# Mutating a nanobody against a SnoaL-like domain-containing protein

The target, a SnoaL-like domain-containing protein: MTRTDLHSDALPSTVRGFLAAGTVHDADTASSFLTADVVVVDQDETFRGRDEVHAFLRDAGSEFEYTTEQTGARRVDDDHWVVTLRLEGTFPGGVAELDYRFTLRAGLIAELVIANHEA

The starting nanobody, numbered sequentially along its chain: DVQLVESGGGVVQPGGSLRLSCVASGYLFGLYLFGWYRQAPGKEREKVAHIMGRGGEFYADSAKGRFTISRDESKNTVYLQMNSLRPEDTAAYYCRAAAPFIFPAYWGQGTLVTVSS

This is the structural model for those sequences.
């Protein structure tokens, strides 16, 4: 199996825990799933290390009210996962569909790349 | 319509100071991430600093200890205070505002800073 669409329960527990914490803007809990040297890329902005990433998790999206629905999940390999999220809310445009591309290292998130989902 | 407007650039001697302003209109001031970037002639644009909605600040190594980013909610303005200026700080300075669900990010038109004797 080189590519698989997955139900949310098939995701690593670290990825599921991180996403659940993000939905309620719990940056402390979300940060507990990260390596010390984590990198987050959101569009063309990069946040490096737990302190910068914690601030990103705390603040990003907090200016809006929105719902989040997982609309897809894909295993690239044991250490690389893609989760597609649909957001609906008060931000300009009202709807966004994003890919969260996770790189794991020893069961923790070492890299997260957030970008528009390209159908 | 919304925009970012930079001002405060100019010509200054080495060791001098300038304060750049970025006035954000509409909903832009409420976005979680504001940054200052610069581009010297013949060089790629580089980040100088950013400030997050709850005050988290970041500075590039070239700016640490000399530059301070801040915001004033009463004026919908983000500032870059630049002290101890050097000739290598000469560049066009751009304000950027971003949010995770809005593509692309918003850029201002730039303000020119020249540091020379």
């Amino acid at each position: 199996m080189t590519r698989t669409d997955l139900h949310s329960d098939a995701l690593p527990s670290t990825v599921r825990g991180f996403l659940a914490a993000g939905t309620v803007h719990d940056a402390d809990t979300a940060s507990s799933f990260l390596t010390a040297d984590v990198v987050v890329v959101d569009q063309d902005e990069t946040f490096r290390g737990r302190d910068e990433v914690h601030a990103f998790l705390r603040d990003a999206g907090s200016e809006f009210e929105y719902t989040t629905e997982q609309t897809g999940a894909r295993r690239v390999d044991d250490d690389h996962w893609v989760v597609t999220l649909r957001l609906e809310g008060t931000f300009p445009g009202g709807v966004a569909e994003l890919d969260y591309r996770f790189t794991l290292r020893a069961g923790l998130i070492a890299e997260l790349v957030i970008a528009n989902h390209e159908a | 319509d919304v925009q970012l407007v930079e001002s405060g650039g100019g010509v200054v001697q080495p060791g001098g100071s300038l304060r750049l302003s970025c006035v954000a209109s509409g909903y832009l001031f409420g976005l979680y991430l504001f940054g200052w970037y610069r581009q010297a002639p013949g060089k790629e644009r580089e980040k100088v600093a950013h400030i997050m909605g709850r005050g988290g600040e970041f500075y590039a190594d070239s700016a640490k200890g000399r530059f301070t980013i801040s915001r004033d909610e009463s004026k919908n303005t983000v500032y870059l205070q630049m002290n101890s200026l050097r000739p290598e700080d000469t560049a066009a300075y751009y304000c950027r505002a971003a949010a995770p669900f809005i593509f692309p990010a918003y850029w201002g038109q730039g303000t020119l800073v020249t540091v020379s004797s």

All structures and changes in binding described here come from computation, and none has been checked by experiment.

## 1. F101P

What happens when proline replaces F101 in the binder's CDR3?

F101P is predicted to weaken binding greatly. In the parent, the ring sits against target G61, F64, Y66, L87, F91 and L98, a largely hydrophobic patch. The variant cannot be placed reliably on the target, perhaps because proline alone removes that bulk while constraining the loop. The starting design remains the parent.

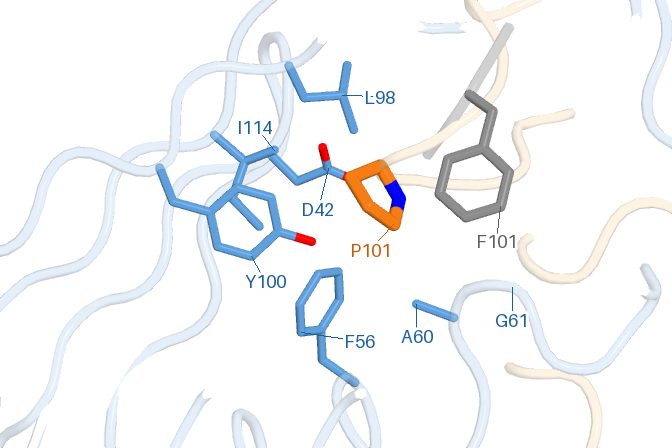
F101P laid onto the parent's pose, with the old side chain gray, the new one orange, and target residues including F56, G61 and L98 blue. Each close-up shows one of several predicted models, with close polar atoms joined by dashes; only those that persist from model to model count as bonds in the text.

## 2. Y27G/F58M

How does the binder fare with glycine and methionine in place of two aromatic residues?

Y27G/F58M is a poorer predicted binder and is set aside. In CDR1, Y27 rests on target P92, whereas glycine finds no lasting partner. In CDR2, M58 meets target E52 as F58 does. Binder L33 gains target F47, but binder Y32 loses its backbone hydrogen bond to target E63. The lost contacts may explain the cost, though neither mutation is tested alone.

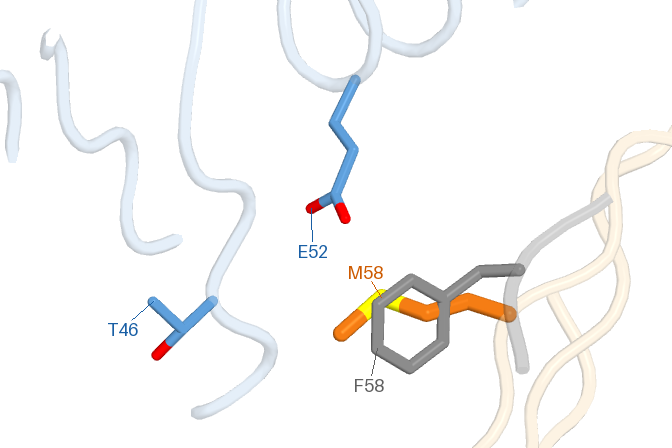
F58M beside target T46 and E52.

## 3. R96G/I102L

What follows from putting glycine at 96 and leucine at 102 in CDR3?

R96G/I102L comes out far behind in the prediction, so the parent stays. R96 forms salt bridges with target D44 and E45, while I102 lies against target F64 and P92 and makes a backbone hydrogen bond to target Q43. No dependable pose emerges. Removing a positive charge beside two acids is a plausible cause, but leucine's different branching may also matter.

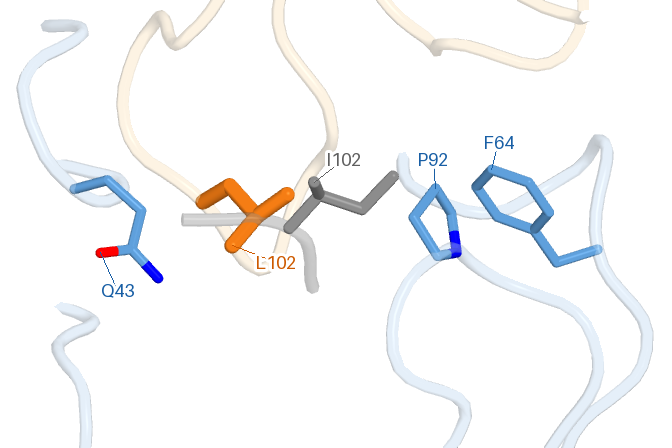
I102L with target Q43, F64 and P92.

## 4. G53K/P100G/F101P

What if CDR2 gains a lysine while CDR3's proline and phenylalanine become glycine and proline?

G53K/P100G/F101P is predicted to strengthen binding and becomes the parent. P101 gives up most of the ring's partners but keeps target L98, adds target D42 and I114, and forms a backbone hydrogen bond to target Q43. Binder I102 and F103 now cover target F91 and F64, respectively. G100 only grazes the surface, where P100 pressed on target A60 and G61, and K53 has no consistent partner. Binder Y32 loses its hydrogen bonds to target D42 and E63.

Since F101P alone is predicted to be very harmful, its effect depends on its companions. The flexible glycine next door may let the loop accommodate it, though G53K could contribute.

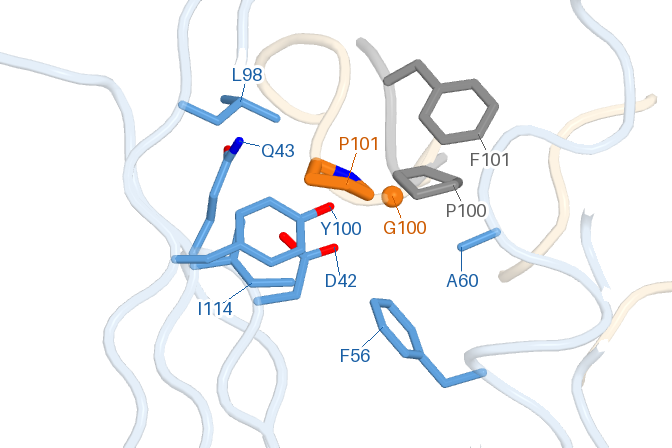
P100G and F101P, with the old binder laid onto the new pose, near target D42, Q43, L98 and I114.

## 5. G30H/Y32V/R54E

How do histidine and valine in CDR1 combine with a charge reversal in CDR2?

G30H/Y32V/R54E is expected to be a much weaker binder and is dropped. In the parent, G30 skims target E63, Y32 spreads over target F47, F56, D59 and A60, and R54 forms a salt bridge with target D59. The variant has no trustworthy pose, but valine probably covers less surface, and glutamate could repel that aspartate.

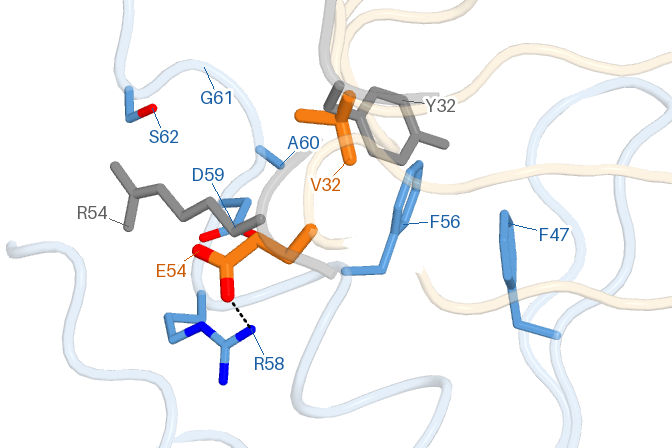
Y32V and R54E near target F47, F56, R58 and D59.

## 6. G55Q/R96Y

What do glutamine at CDR2 position 55 and tyrosine at CDR3 position 96 do?

G55Q/R96Y is predicted to be very harmful and is not kept. G55 only brushes target R58, while R96 pairs with target E45. The new contacts cannot be assigned, but a neutral tyrosine cannot preserve that salt bridge. As in variant 3, the lost charge is a suspect that is not isolated.

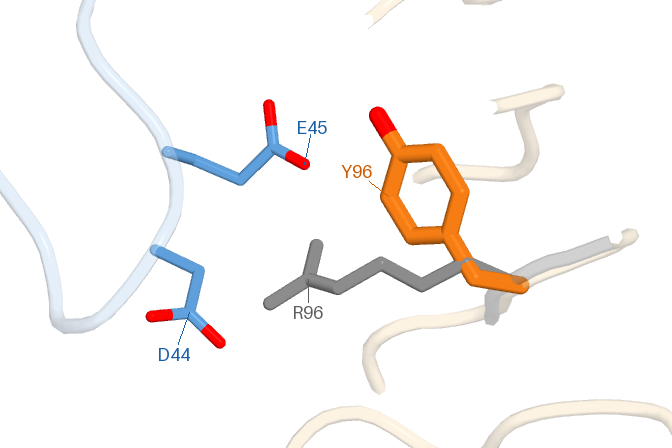
R96Y laid onto the parent's pose beside target D44 and E45.

## 7. Y27F/G30A/F58I

What is the effect of three nonpolar replacements across CDR1 and CDR2?

The prediction puts Y27F/G30A/F58I far behind, leaving the parent in place. Y27 lies on target F64 and P92, while G30 and F58 make only glancing contacts. None of their replacements holds onto the target. The binder shifts, and its Y32 leaves target F56, D59 and A60 for P92. Moving this ring off the target's helix may account for much of the loss.

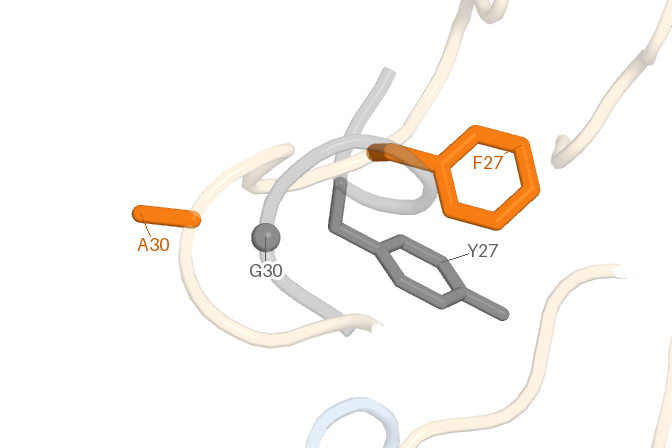
Y27F and G30A, with the old binder laid onto the new pose and no target residue near enough to draw.

## 8. L31E

What happens when a CDR1 leucine becomes glutamate?

L31E is predicted to weaken binding, so leucine stays. L31 leans on target F64, but glutamate merely grazes target P92. The pose moves, bringing new CDR3 contacts while separating binder Y32 from target F56 and D59. A carboxylate probably suits this nonpolar spot poorly, especially with target E63 nearby.

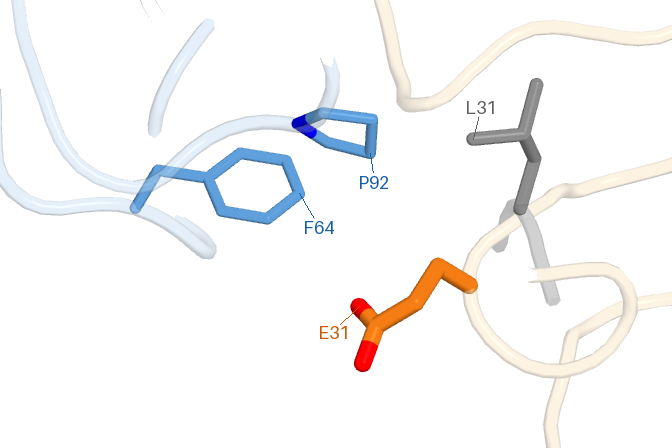
L31E near target F64 and P92, with the old binder laid onto the new pose.

## 9. Y32N/G100R/P101I

How does asparagine in CDR1 work alongside arginine and isoleucine in CDR3?

Y32N/G100R/P101I is a far poorer predicted binder and is discarded. The broad packing of Y32 shrinks to a hydrogen bond with the backbone of target D59, and binder L31 loses target F64. R100 reaches target Q43, F56, A60 and Y100, while I101 trades proline's partners for target Y66, L87 and F91. These gains apparently fail to offset what is lost.

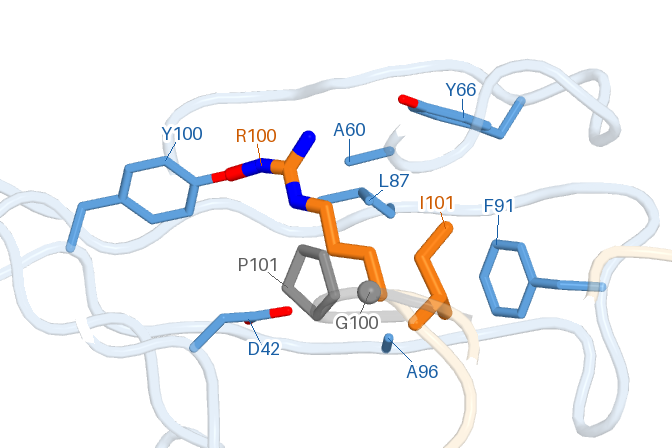
G100R and P101I among target A60, Y66, L87, F91 and Y100.

## 10. K53R/R54K/R96Y

What if CDR2's lysine and arginine trade places while R96 becomes tyrosine?

K53R/R54K/R96Y is predicted to weaken binding sharply, and the parent is retained. K53 has no regular partner, but R54 and R96 form salt bridges with target D59 and E45, respectively. The variant yields no reliable pose. The swap preserves charge, which points toward R96Y, although lysine's shorter reach at 54 could matter too.

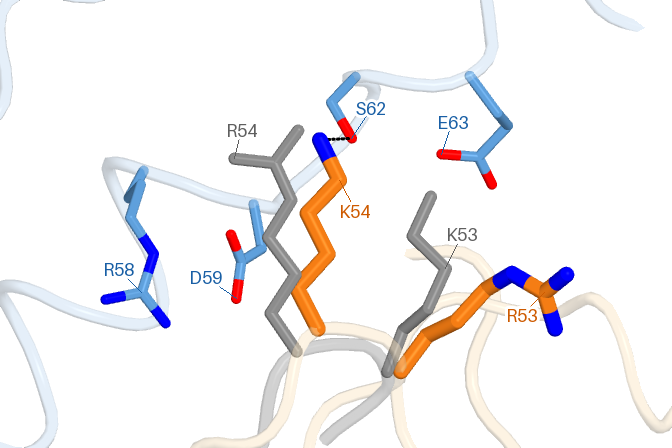
K53R and R54K beside target R58, D59, S62 and E63.

## 11. Y32L/R54N

How does the binder respond to leucine at 32 and asparagine at 54?

Y32L/R54N comes out far behind in the prediction and goes no further. Its placement is uncertain, so only the parent's contacts offer clues. Leucine is hydrophobic but lacks the flat ring that lies on target F47 and F56, and asparagine cannot form a salt bridge with target D59. Either loss could be responsible.

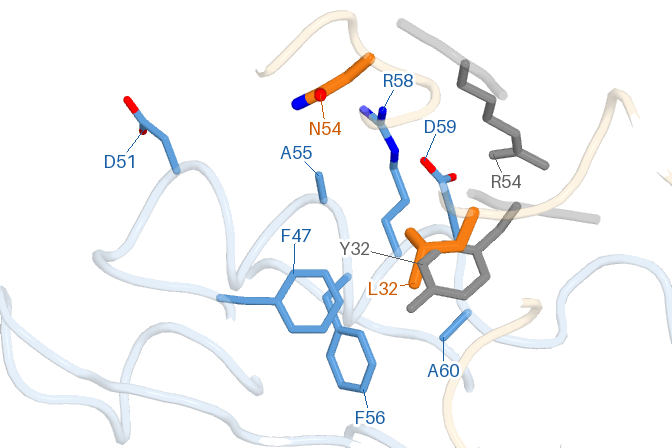
Y32L and R54N with target F47, F56, R58 and D59.

## 12. R54S

What does serine alone do at binder position 54?

R54S is expected to be a weaker binder, so arginine stays. R54 packs against target D59 and pairs with its charge, despite sitting near the positive target R58. Serine hydrogen-bonds to both, and binder Y32 regains its backbone bond to target E63. The salt bridge and packing seem worth more than these bonds and the relief from repulsion.

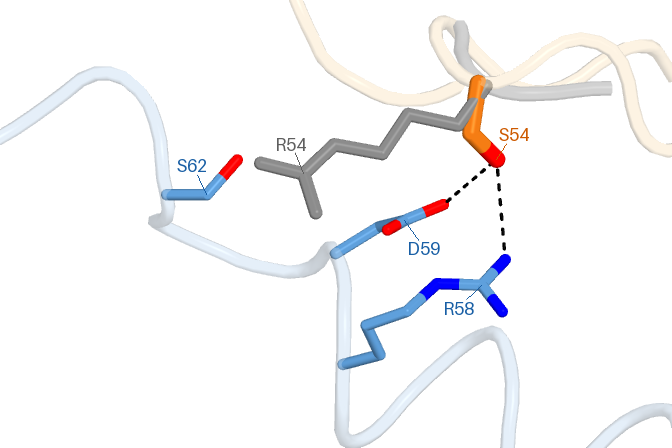
R54S next to target R58, D59 and S62.

## 13. R54N

And what does asparagine alone do there?

R54N is predicted to be very harmful and is also rejected. Like serine, it forfeits the salt bridge to target D59, but here no credible pose remains, and the contacts do not explain why it fares so much worse. This mutation could suffice to explain variant 11, leaving the effect of Y32L unknown.

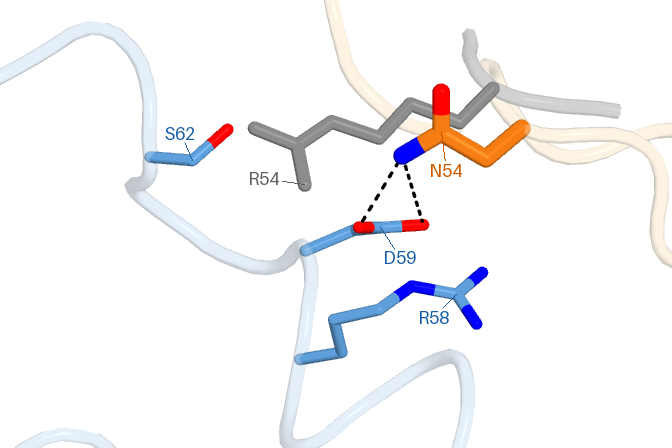
R54N next to target R58, D59 and S62.

## 14. M52F

What happens when phenylalanine replaces the methionine in CDR2?

M52F is a better predicted binder and becomes the parent. M52 rests only on target A55, whereas the ring also reaches target F47, E52 and F56. Binder H50 gains packing with target F47 and a hydrogen bond to target E52, and binder R54 adds a backbone bond to target D59. The broad, rigid ring probably fills the space between the target's strand and helix more completely.

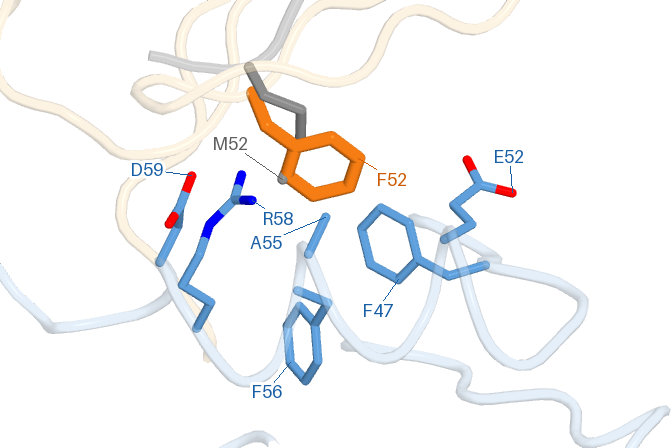
M52F among target F47, E52, A55 and F56.

## 15. Y27D/A99L

What comes of aspartate at CDR1 position 27 together with leucine at CDR3 position 99?

Y27D/A99L comes out ahead in the prediction, and both mutations are carried forward. In this parent Y27 hardly reaches target P92, so little seems lost when aspartate makes no lasting contact. A99 only skims target E63 and F64, while leucine settles on target F64 and P92. Binder F29 and G30 also engage the target's E63 region, although binder P101 loses its backbone bond to target Q43. Better hydrophobic coverage by L99 is a likely explanation, but the two mutations are not separated.

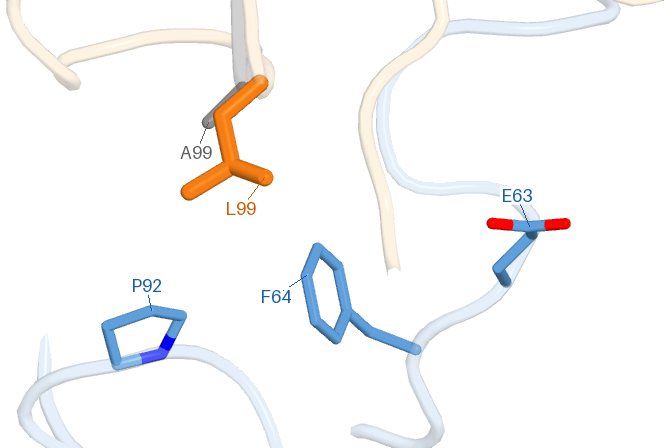
A99L beside target E63, F64 and P92.

## 16. G30S/F58L/F103Q

How does the binder fare with serine, leucine and glutamine spread across its three CDRs?

G30S/F58L/F103Q is expected to bind far more weakly and is not adopted. In the parent, G30 makes a backbone hydrogen bond to target E63, F58 lies against target D51 and E52, and F103 covers target F91 and P92. With no dependable pose, the cause is unclear. Polar glutamine may suit the nonpolar patch badly, or serine may disturb the CDR1 backbone.

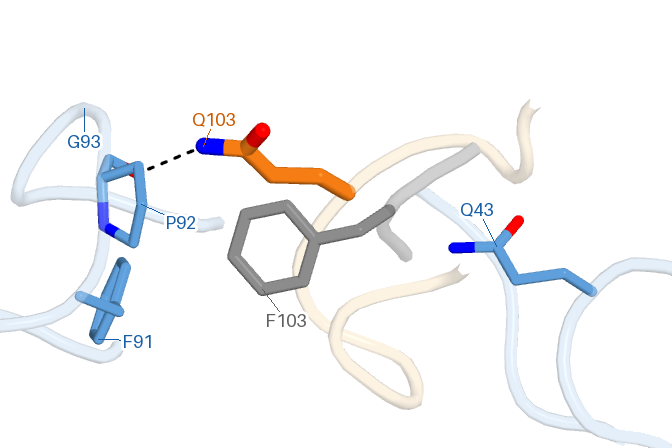
F103Q near target Q43, F91 and P92.

## 17. R54N/I102F/F103M

What if asparagine at 54 accompanies two hydrophobic exchanges in CDR3?

R54N/I102F/F103M is a much poorer predicted binder, and the parent stands. I102 fits against target L98 and N116 with a backbone bond to target Q43, F103 covers target F91 and P92, and R54 holds target R58 and D59. The variant cannot be positioned reliably. R54N already carries a large predicted cost in variant 13, so the CDR3 mutations cannot be judged separately.

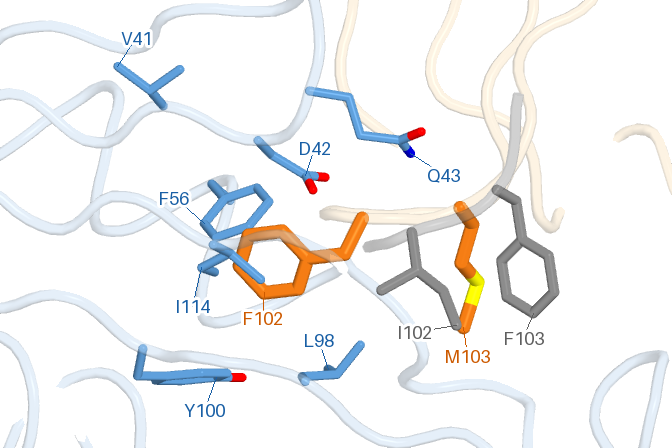
I102F and F103M laid onto the parent's pose near target D42, Q43, L98 and I114.

## What this target wants from a binder

The best design is variant 15, which carries Y27D/M52F/G53K/A99L/P100G/F101P and is predicted to bind far better than the starting nanobody.

Its sequence: DVQLVESGGGVVQPGGSLRLSCVASGDLFGLYLFGWYRQAPGKEREKVAHIFKRGGEFYADSAKGRFTISRDESKNTVYLQMNSLRPEDTAAYYCRAALGPIFPAYWGQGTLVTVSS

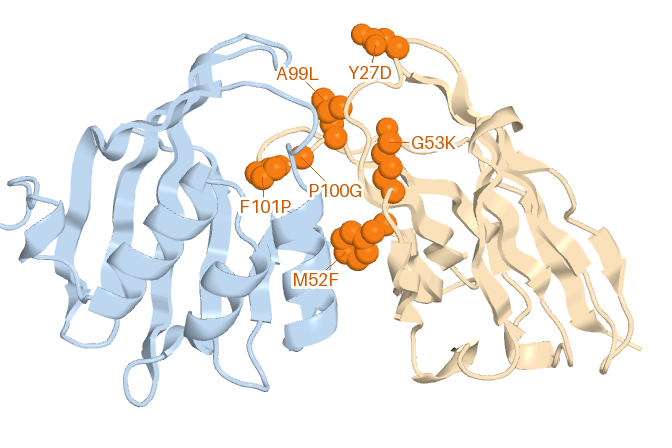
The final complex, with the target pale blue, the binder pale orange and the side chains that differ from the start as orange spheres.

The predictions favor aromatic rings at binder positions 32 and 52, against the target helix around F56. They also favor nonpolar cover for target F64, F91, P92 and L98, supplied by binder F29, L99, I102 and F103. Proline at 101 is favored only in the company of G100 and K53, the latter forming a salt bridge with target E63 in the final model.

For the target's acidic residues, the predictions favor keeping binder R54 opposite D59 and, on less direct evidence, binder R96 opposite E45. Binder Y37, K47 and H50 also bond to target E45, though no variant tests them.

The clearest things to avoid, by these predictions, are serine or asparagine at 54, glutamate at 31 and F101P on its own. Every variant that replaces binder G30, Y32, F58, R96, I102 or F103 also falls behind, but always with other mutations present, so their individual importance remains an inference.